# Side-chain changes in a minibinder against a bacterial DUF1820 protein

The target is a bacterial DUF1820 domain-containing protein. Its binding site combines a strand with accessible backbone groups, a short helix and neighbouring loops, one carrying a tryptophan.

Target sequence: MTGKTLYRVTFLSHGKVYALYARQVESGRLWGFVEVSDLVFDIHDGLVVDPTEERLRDEFAGTRTLHLPMQSVLRVEEVEKKGPSAIRDATTGEAVVTPFPVPARPR

Starting minibinder, 93 residues: GPPADRPLDPEEELAYPRQNMRNDQEAFRLYAELMEAVRTSRARARRIAREMLALTQRSNAMWLRINIGNTWGAGYGTQKLIRQLRRLLRELS

Predicted structure:
Amino acid sequence: MTGKTLYRVTFLSHGKVYALYARQVESGRLWGFVEVSDLVFDIHDGLVVDPTEERLRDEFAGTRTLHLPMQSVLRVEEVEKKGPSAIRDATTGEAVVTPFPVPARPR
Amino acid sequence: GPPADRPLDPEEELAYPRQNMRNDQEAFRLYAELMEAVRTSRARARRIAREMLALTQRSNAMWLRINIGNTWGAGYGTQKLIRQLRRLLRELS
């Protein structure tokens, strides 16, 4: 089959609005959920470092399938080409480029 | 493909996500109660499913207002959930 279908998925999670790219979006096996898998992140060596793409790759590095409550999925668009991924604060609307908090450490 | 959304003005950008966050929190509470009720009480499950449907319809209406002139793609998850809740209510009737 073509491995070229690409979706832009916009969803609300933990007070943030995410826009991610994925090759699969399906109704979930759990009632009331959407499954998003085969996530795509755009990292270009030697051209432009995009801290948002890096943050998202790190955040979802171990995620095979992202399970989202249906009410949290704001939009799914079938697109021909990847655009920028995004994280925005749902309260302020400002872009979020912040590393995940690390566990507390002894001094 | 779906048309591009227009940029929201600053007040629209803040008002709708804030209201949707509140609706999402309530929907998660209702979801947990519904999954329990389906296993234990058909009548209670119907009441919860109706409440959840009303909440989800309000969220869907808010998304349509944000995307005046672009109703495609917006509210994807809320529209799917409305269909699932309507199906569930038919099964519980």

All structures and binding changes here were computed, not measured. Each candidate was made from, and compared with, the best design at that point, called the parent.

## Y76M

Binder Tyr76, in helix 3, rested against target Val73, Arg75 and Val76. Upon Y76M, the complex was predicted to form less readily, so the parent stayed. No reliable pose emerged, but flexible methionine may have covered this patch less well than a broad ring.

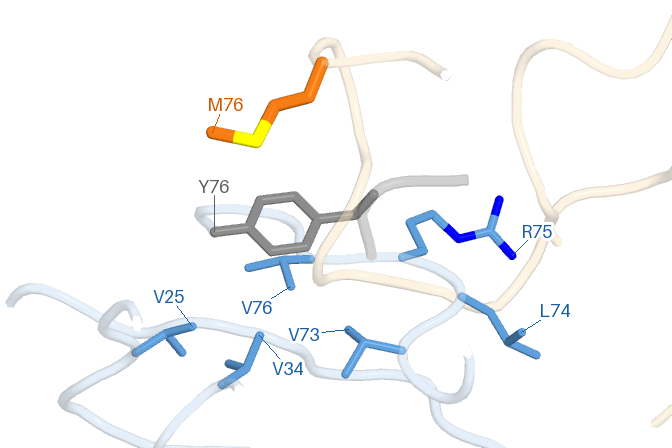
Y76M overlaid on the parent's pose, with the old side chain gray, the new one orange and target residues, including Val73, Arg75 and Val76, blue. The close-ups each come from a single predicted structure, whose polar contacts are dashed; the text goes by what most predictions agree on, which may be fewer bonds.

## F28A

Binder Phe28, in helix 1, lay against target Pro69. F28A made for a better predicted binder and became the parent. Ala28 only grazed target Gln71, while binder Asp24 gained packing against target Leu12. Removing the ring perhaps let the helix settle more comfortably.

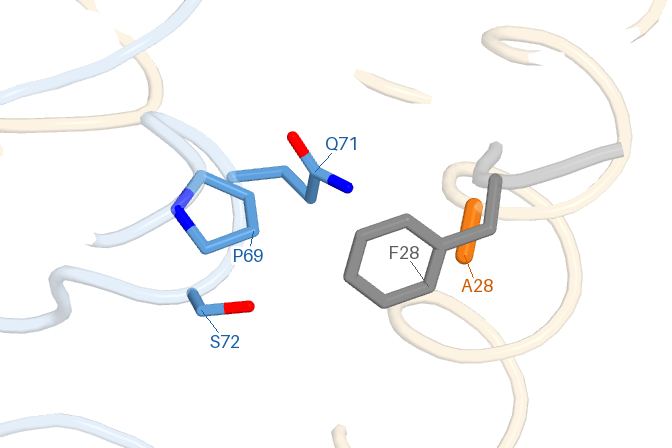
F28A beside target Pro69, Gln71 and Ser72.

## G73V

Binder Gly73, in a loop, shared a backbone-to-backbone hydrogen bond with target Val76. When G73V was applied, modelled binding weakened sharply, and the change was dropped. The candidate could not be placed reliably. Pairing with the target strand may require glycine's small size or unusual backbone angles.

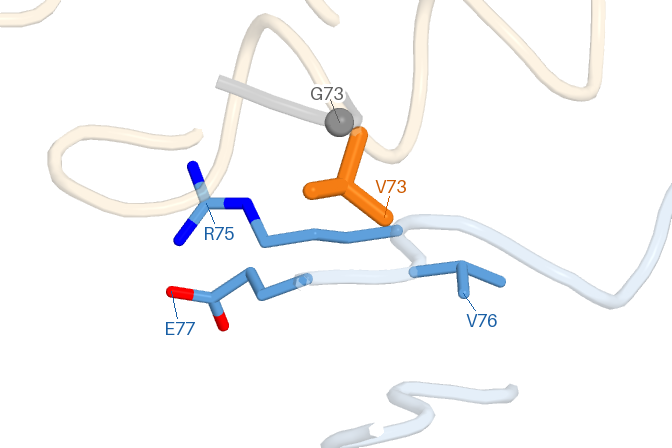
G73V overlaid on the parent's pose, near target Arg75, Val76 and Glu77.

## R18K+D24L+A27M

In binder helix 1, Arg18 touched target Thr91, Asp24 touched target Leu12 and hydrogen-bonded to target Ser72, and Ala27 met target Gln71. R18K+D24L+A27M appeared to impair predicted binding severely and was discarded. Its pose was uncertain. A lost hydrogen bond or crowding could be responsible, but no change was isolated.

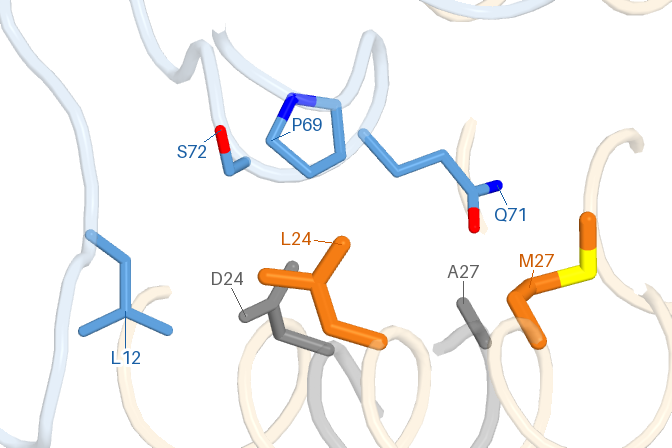
D24L and A27M with target Leu12, Pro69, Gln71 and Ser72.

## P17I+N20L+M21V

Also in helix 1, binder Pro17 and Asn20 brushed target Ala90 and Leu12, respectively, while binder Met21 packed against both. If P17I+N20L+M21V were made, binding would be expected to improve greatly. This became the parent, retaining F28A.

Ile17 sat against target Ala90, whereas Leu20 and Val21 made only light contact. Binder Arg18 regained a hydrogen bond to the target's Thr91 backbone, and binder Tyr76 and Thr78 picked up target Val34 and Gln71, respectively. Replacing proline may have steadied the helix, though the credit belongs to the set.

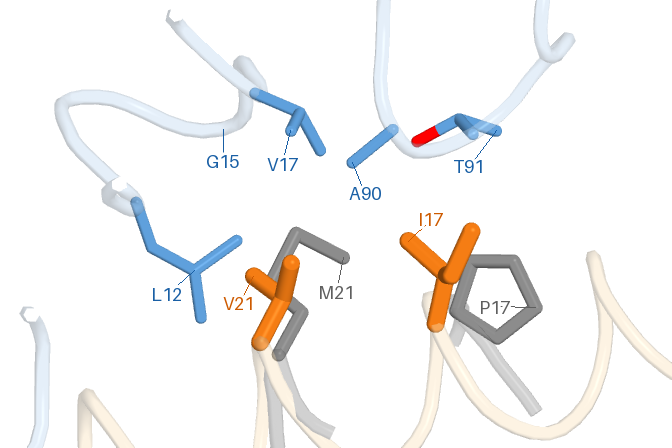
M21V and P17I near target Leu12, Gly15 and Ala90.

## G73N+Y76M+Q84Y

Binder Gly73 paired with target Val76, and binder Tyr76 covered target Val25, Val34, Arg75 and Val76. Binder Gln84, in helix 3, touched target Trp31 and Met70 and hydrogen-bonded to the target's Gly32 backbone. So here was the deal with G73N+Y76M+Q84Y: predicted binding was far worse, and the parent stayed. No dependable pose emerged. Changes at binder positions 73 and 76 had already hurt separately, so the role of Q84Y remained unknown.

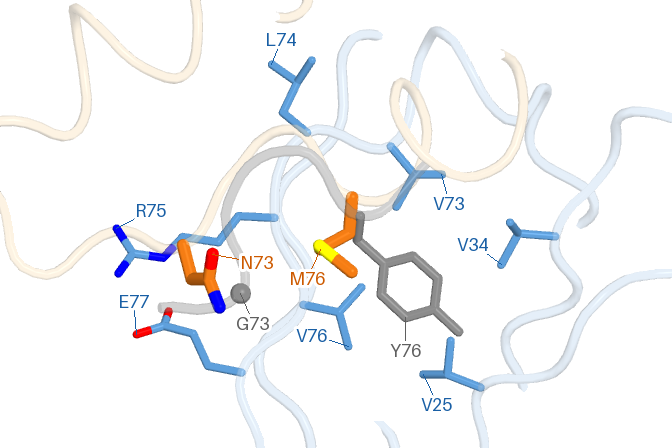
Y76M and G73N overlaid on the parent's pose, near target Val25, Val34, Arg75 and Val76.

## Y31S+G73E+G75F

Binder Tyr31, in helix 1, lay against target Trp31 and Phe33 and hydrogen-bonded to that tryptophan's backbone. Binder Gly73 and Gly75 paired with target Val76 and Leu74, respectively. Upon Y31S+G73E+G75F, the complex was predicted to form much less readily, and the set was dropped. Its placement was unreliable. Serine may have sacrificed packing while the larger loop residues disturbed backbone pairing.

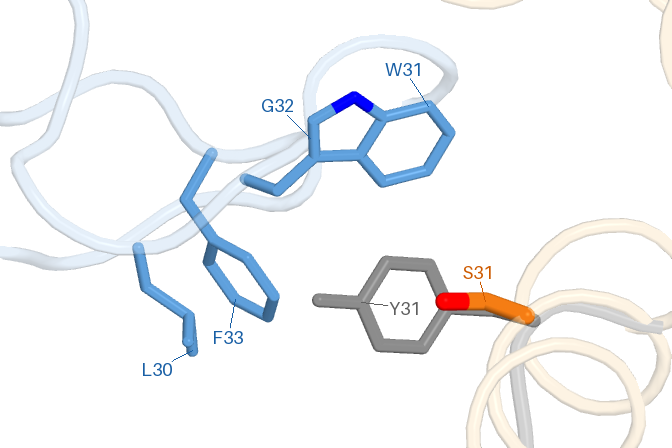
Y31S overlaid on the parent's pose, beside target Trp31, Gly32 and Phe33.

## R18Y

Binder Arg18 touched target Thr91 and hydrogen-bonded to its backbone. R18Y made for a far worse predicted binder and was not kept. Tyr18 preserved the packing but lost the bond, suggesting that arginine's long, flexible hydrogen-bond donor suited this target loop.

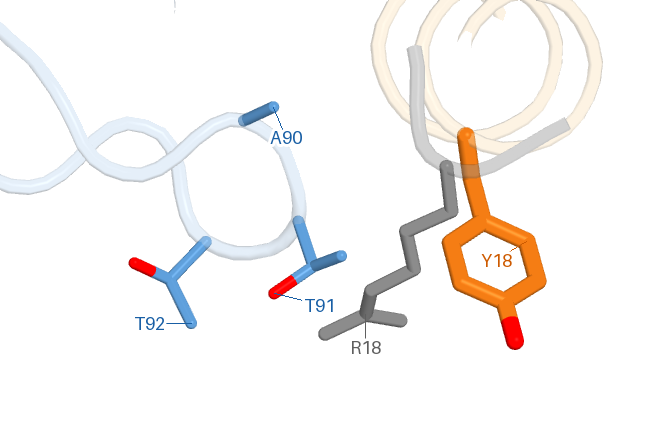
R18Y with target Ala90, Thr91 and Thr92.

## Y31I

Binder Tyr31 supplied packing and a hydrogen bond at the target's Trp31 loop. When Y31I was applied, computed binding weakened greatly, so tyrosine stayed. Ile31 merely skimmed target Trp31, Phe33 and nearby residues. Binder Tyr76 gained a backbone bond to target Leu74 but lost target Val34. The shorter, branched isoleucine probably lacked the reach to cover the aromatic pair.

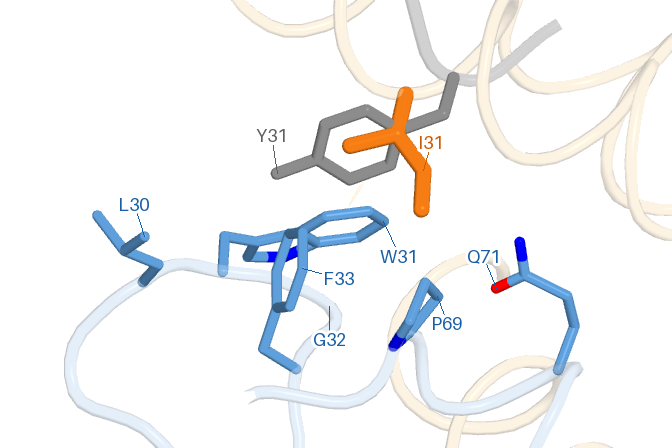
Y31I near target Trp31, Phe33, Pro69 and Gln71.

## Y31R

Y31R replaced the same binder tyrosine, beside target Trp31 and Phe33. It appeared to have little effect on predicted binding, and the parent was retained. Arg31 packed against both rings without tyrosine's hydrogen bond. Binder Asp24 gained hydrogen bonding to target Gln71, while binder Leu88 lost target Trp31. Reach and a flat end group may matter more than the original bond, although the other shifts could have compensated.

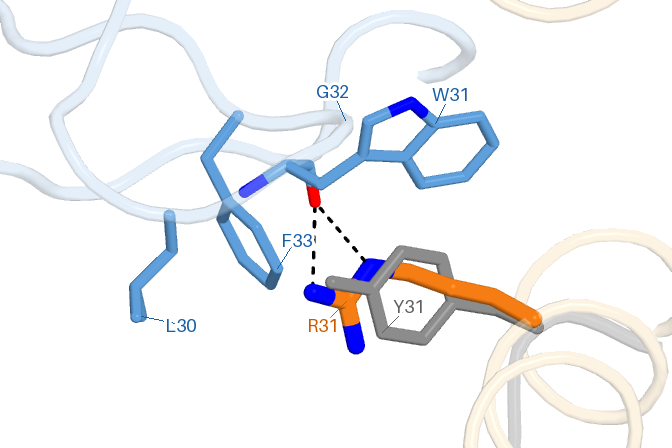
Y31R beside target Trp31, Gly32 and Phe33.

## N70K

Binder loop residue Asn70 hydrogen-bonded to target Arg75 through both backbone and side chain. If N70K were made, binding would be expected to stay about the same, so it was not adopted. Lys70 kept only the backbone bond, suggesting that the side-chain bond was dispensable.

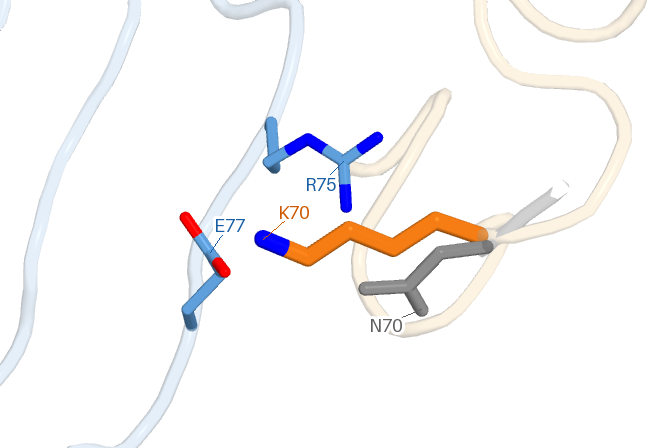
N70K with target Arg75 and Glu77.

## A27K

Binder Ala27 sat against Gln71 in the target's short helix. The deal with A27K was far worse predicted binding, so alanine stayed. There was no trustworthy pose to inspect, but lysine plausibly needed more room than this spot offered.

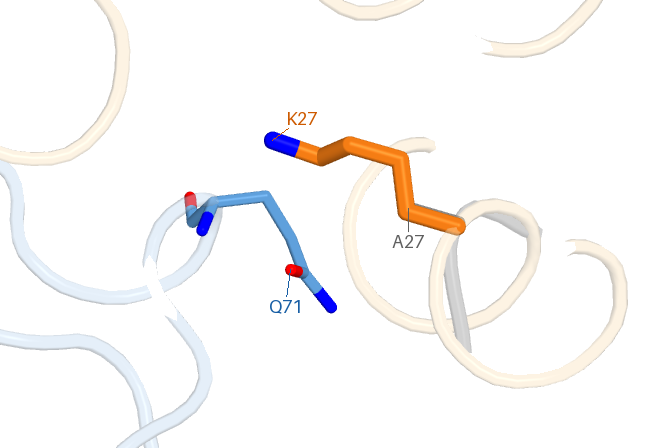
A27K overlaid on the parent's pose, beside target Gln71.

## G73E

Binder Gly73 paired with the backbone of target Val76. Upon G73E alone, the complex was predicted to form far less readily, and the parent stayed. Glu73 lost that bond and only brushed target Arg75 and Val76. Binder Val21 gained packing against target Leu12, but binder Asn70 and Trp72 lost their backbone bonds to target Arg75. The disturbance apparently spread along the loop.

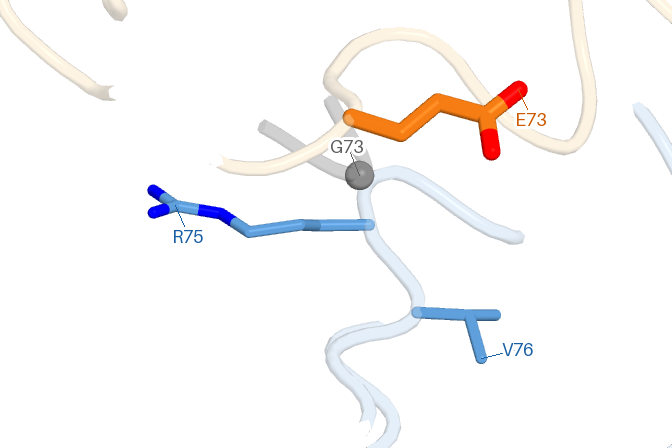
G73E beside target Arg75 and Val76.

## G73Q

G73Q put an uncharged side chain on the same binder position, opposite target Val76. It made for a much worse modelled binder and was dropped. Gln73 only grazed target Val76. The contacts gained and lost elsewhere with G73E recurred, and binder Gly75 also lost its bond to target Leu74. Charge alone therefore seemed a poorer explanation than a need for glycine's geometry.

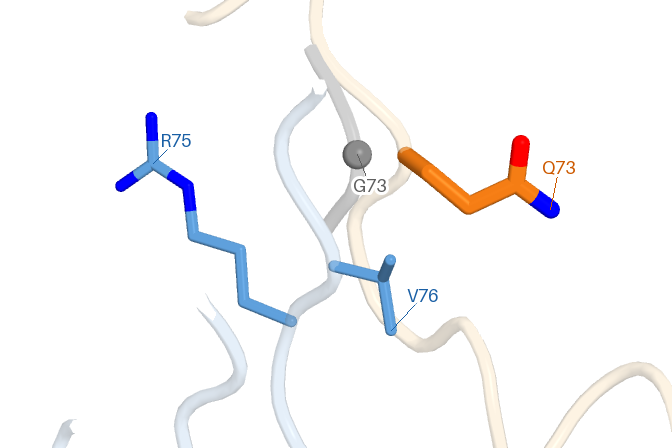
G73Q beside target Arg75 and Val76.

## L81E

Binder Leu81, in helix 3, nestled among target Trp31, Met70 and Gln71. When L81E was applied, predicted binding weakened drastically, so leucine stayed. The pose was unresolved, but burying a carboxylate against this largely nonpolar patch would likely be costly.

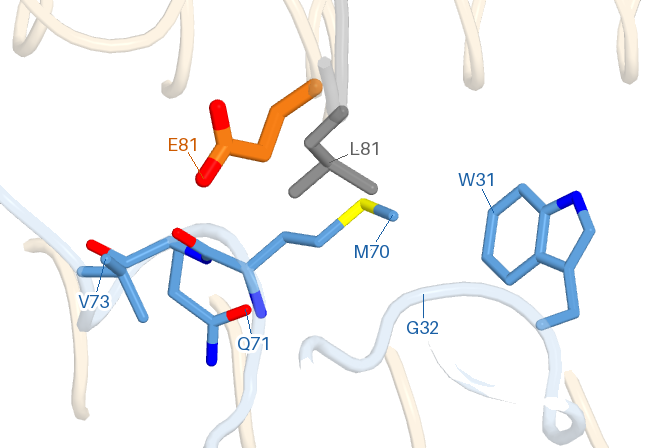
L81E overlaid on the parent's pose, near target Trp31, Met70 and Gln71.

## L81M

L81M exchanged the same binder leucine, against target Trp31, Met70 and Gln71, for methionine. It appeared to leave computed binding essentially unchanged and was not carried forward. Met81 contacted target Trp31, Gly32 and Met70. Binder Gln84 gained a hydrogen bond to target Trp31, while binder Tyr76 lost target Val34. Hydrophobic character seemed more important here than exact shape.

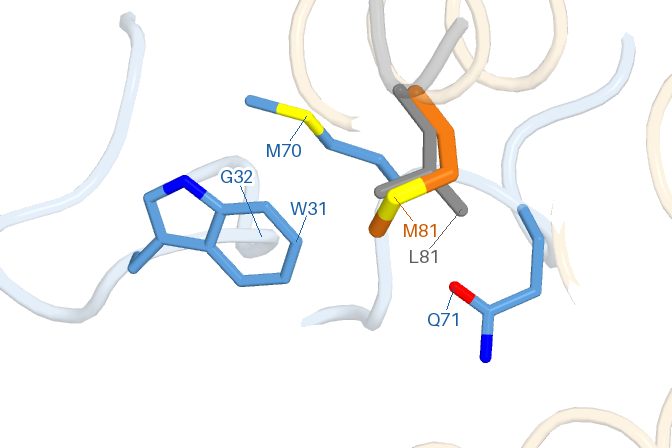
L81M with target Trp31, Gly32, Met70 and Gln71.

## W63I

Binder Trp63, in helix 2, touched target Thr10 and Leu74 and hydrogen-bonded to the latter's backbone. If W63I were made, binding would be expected to improve, and this candidate became the parent. Ile63 retained only the packing against target Leu74. Binder Val21 gained packing against target Leu12, and binder Thr78 lost target Gln71. These contacts did not clearly explain the improvement.

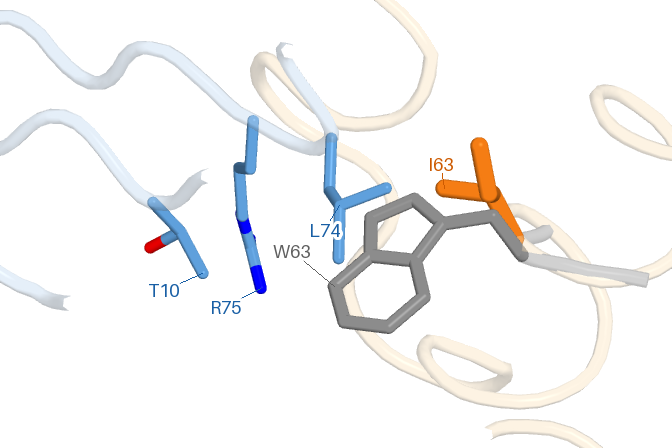
W63I near target Thr10, Leu74 and Arg75.

## F28A+P17I+N20L+M21V+W63I

The best design overall carried these changes and was predicted to bind far better than the start, with a confidently modelled interface.

Final sequence: GPPADRPLDPEEELAYIRQLVRNDQEAARLYAELMEAVRTSRARARRIAREMLALTQRSNAMILRINIGNTWGAGYGTQKLIRQLRRLLRELS

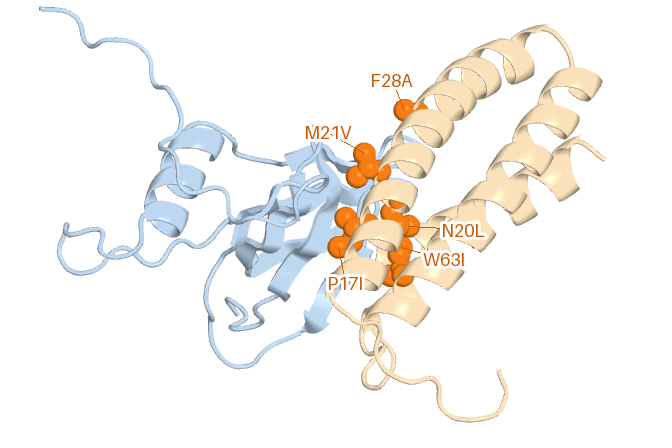
The final complex, with the target pale blue, the binder pale orange and side chains differing from the start as orange spheres.

The predictions favor a binder whose Gly73, Gly75 and Gly77 pair with the backbone of target Val76, Leu74 and Val73, with binder Tyr76 covering the adjacent surface. Around target Trp31, they favor a long, flat-ended residue at binder position 31 (tyrosine or arginine) and a nonpolar one at 81 (leucine or methionine). Elsewhere on the binder, they favor Arg18 as a hydrogen-bond donor, alanine at 27 and 28, the Ile17, Leu20 and Val21 set, and isoleucine over tryptophan at 63. They argue against replacing binder Gly73, lengthening Ala27, shortening Tyr31 or putting a negative charge at position 81.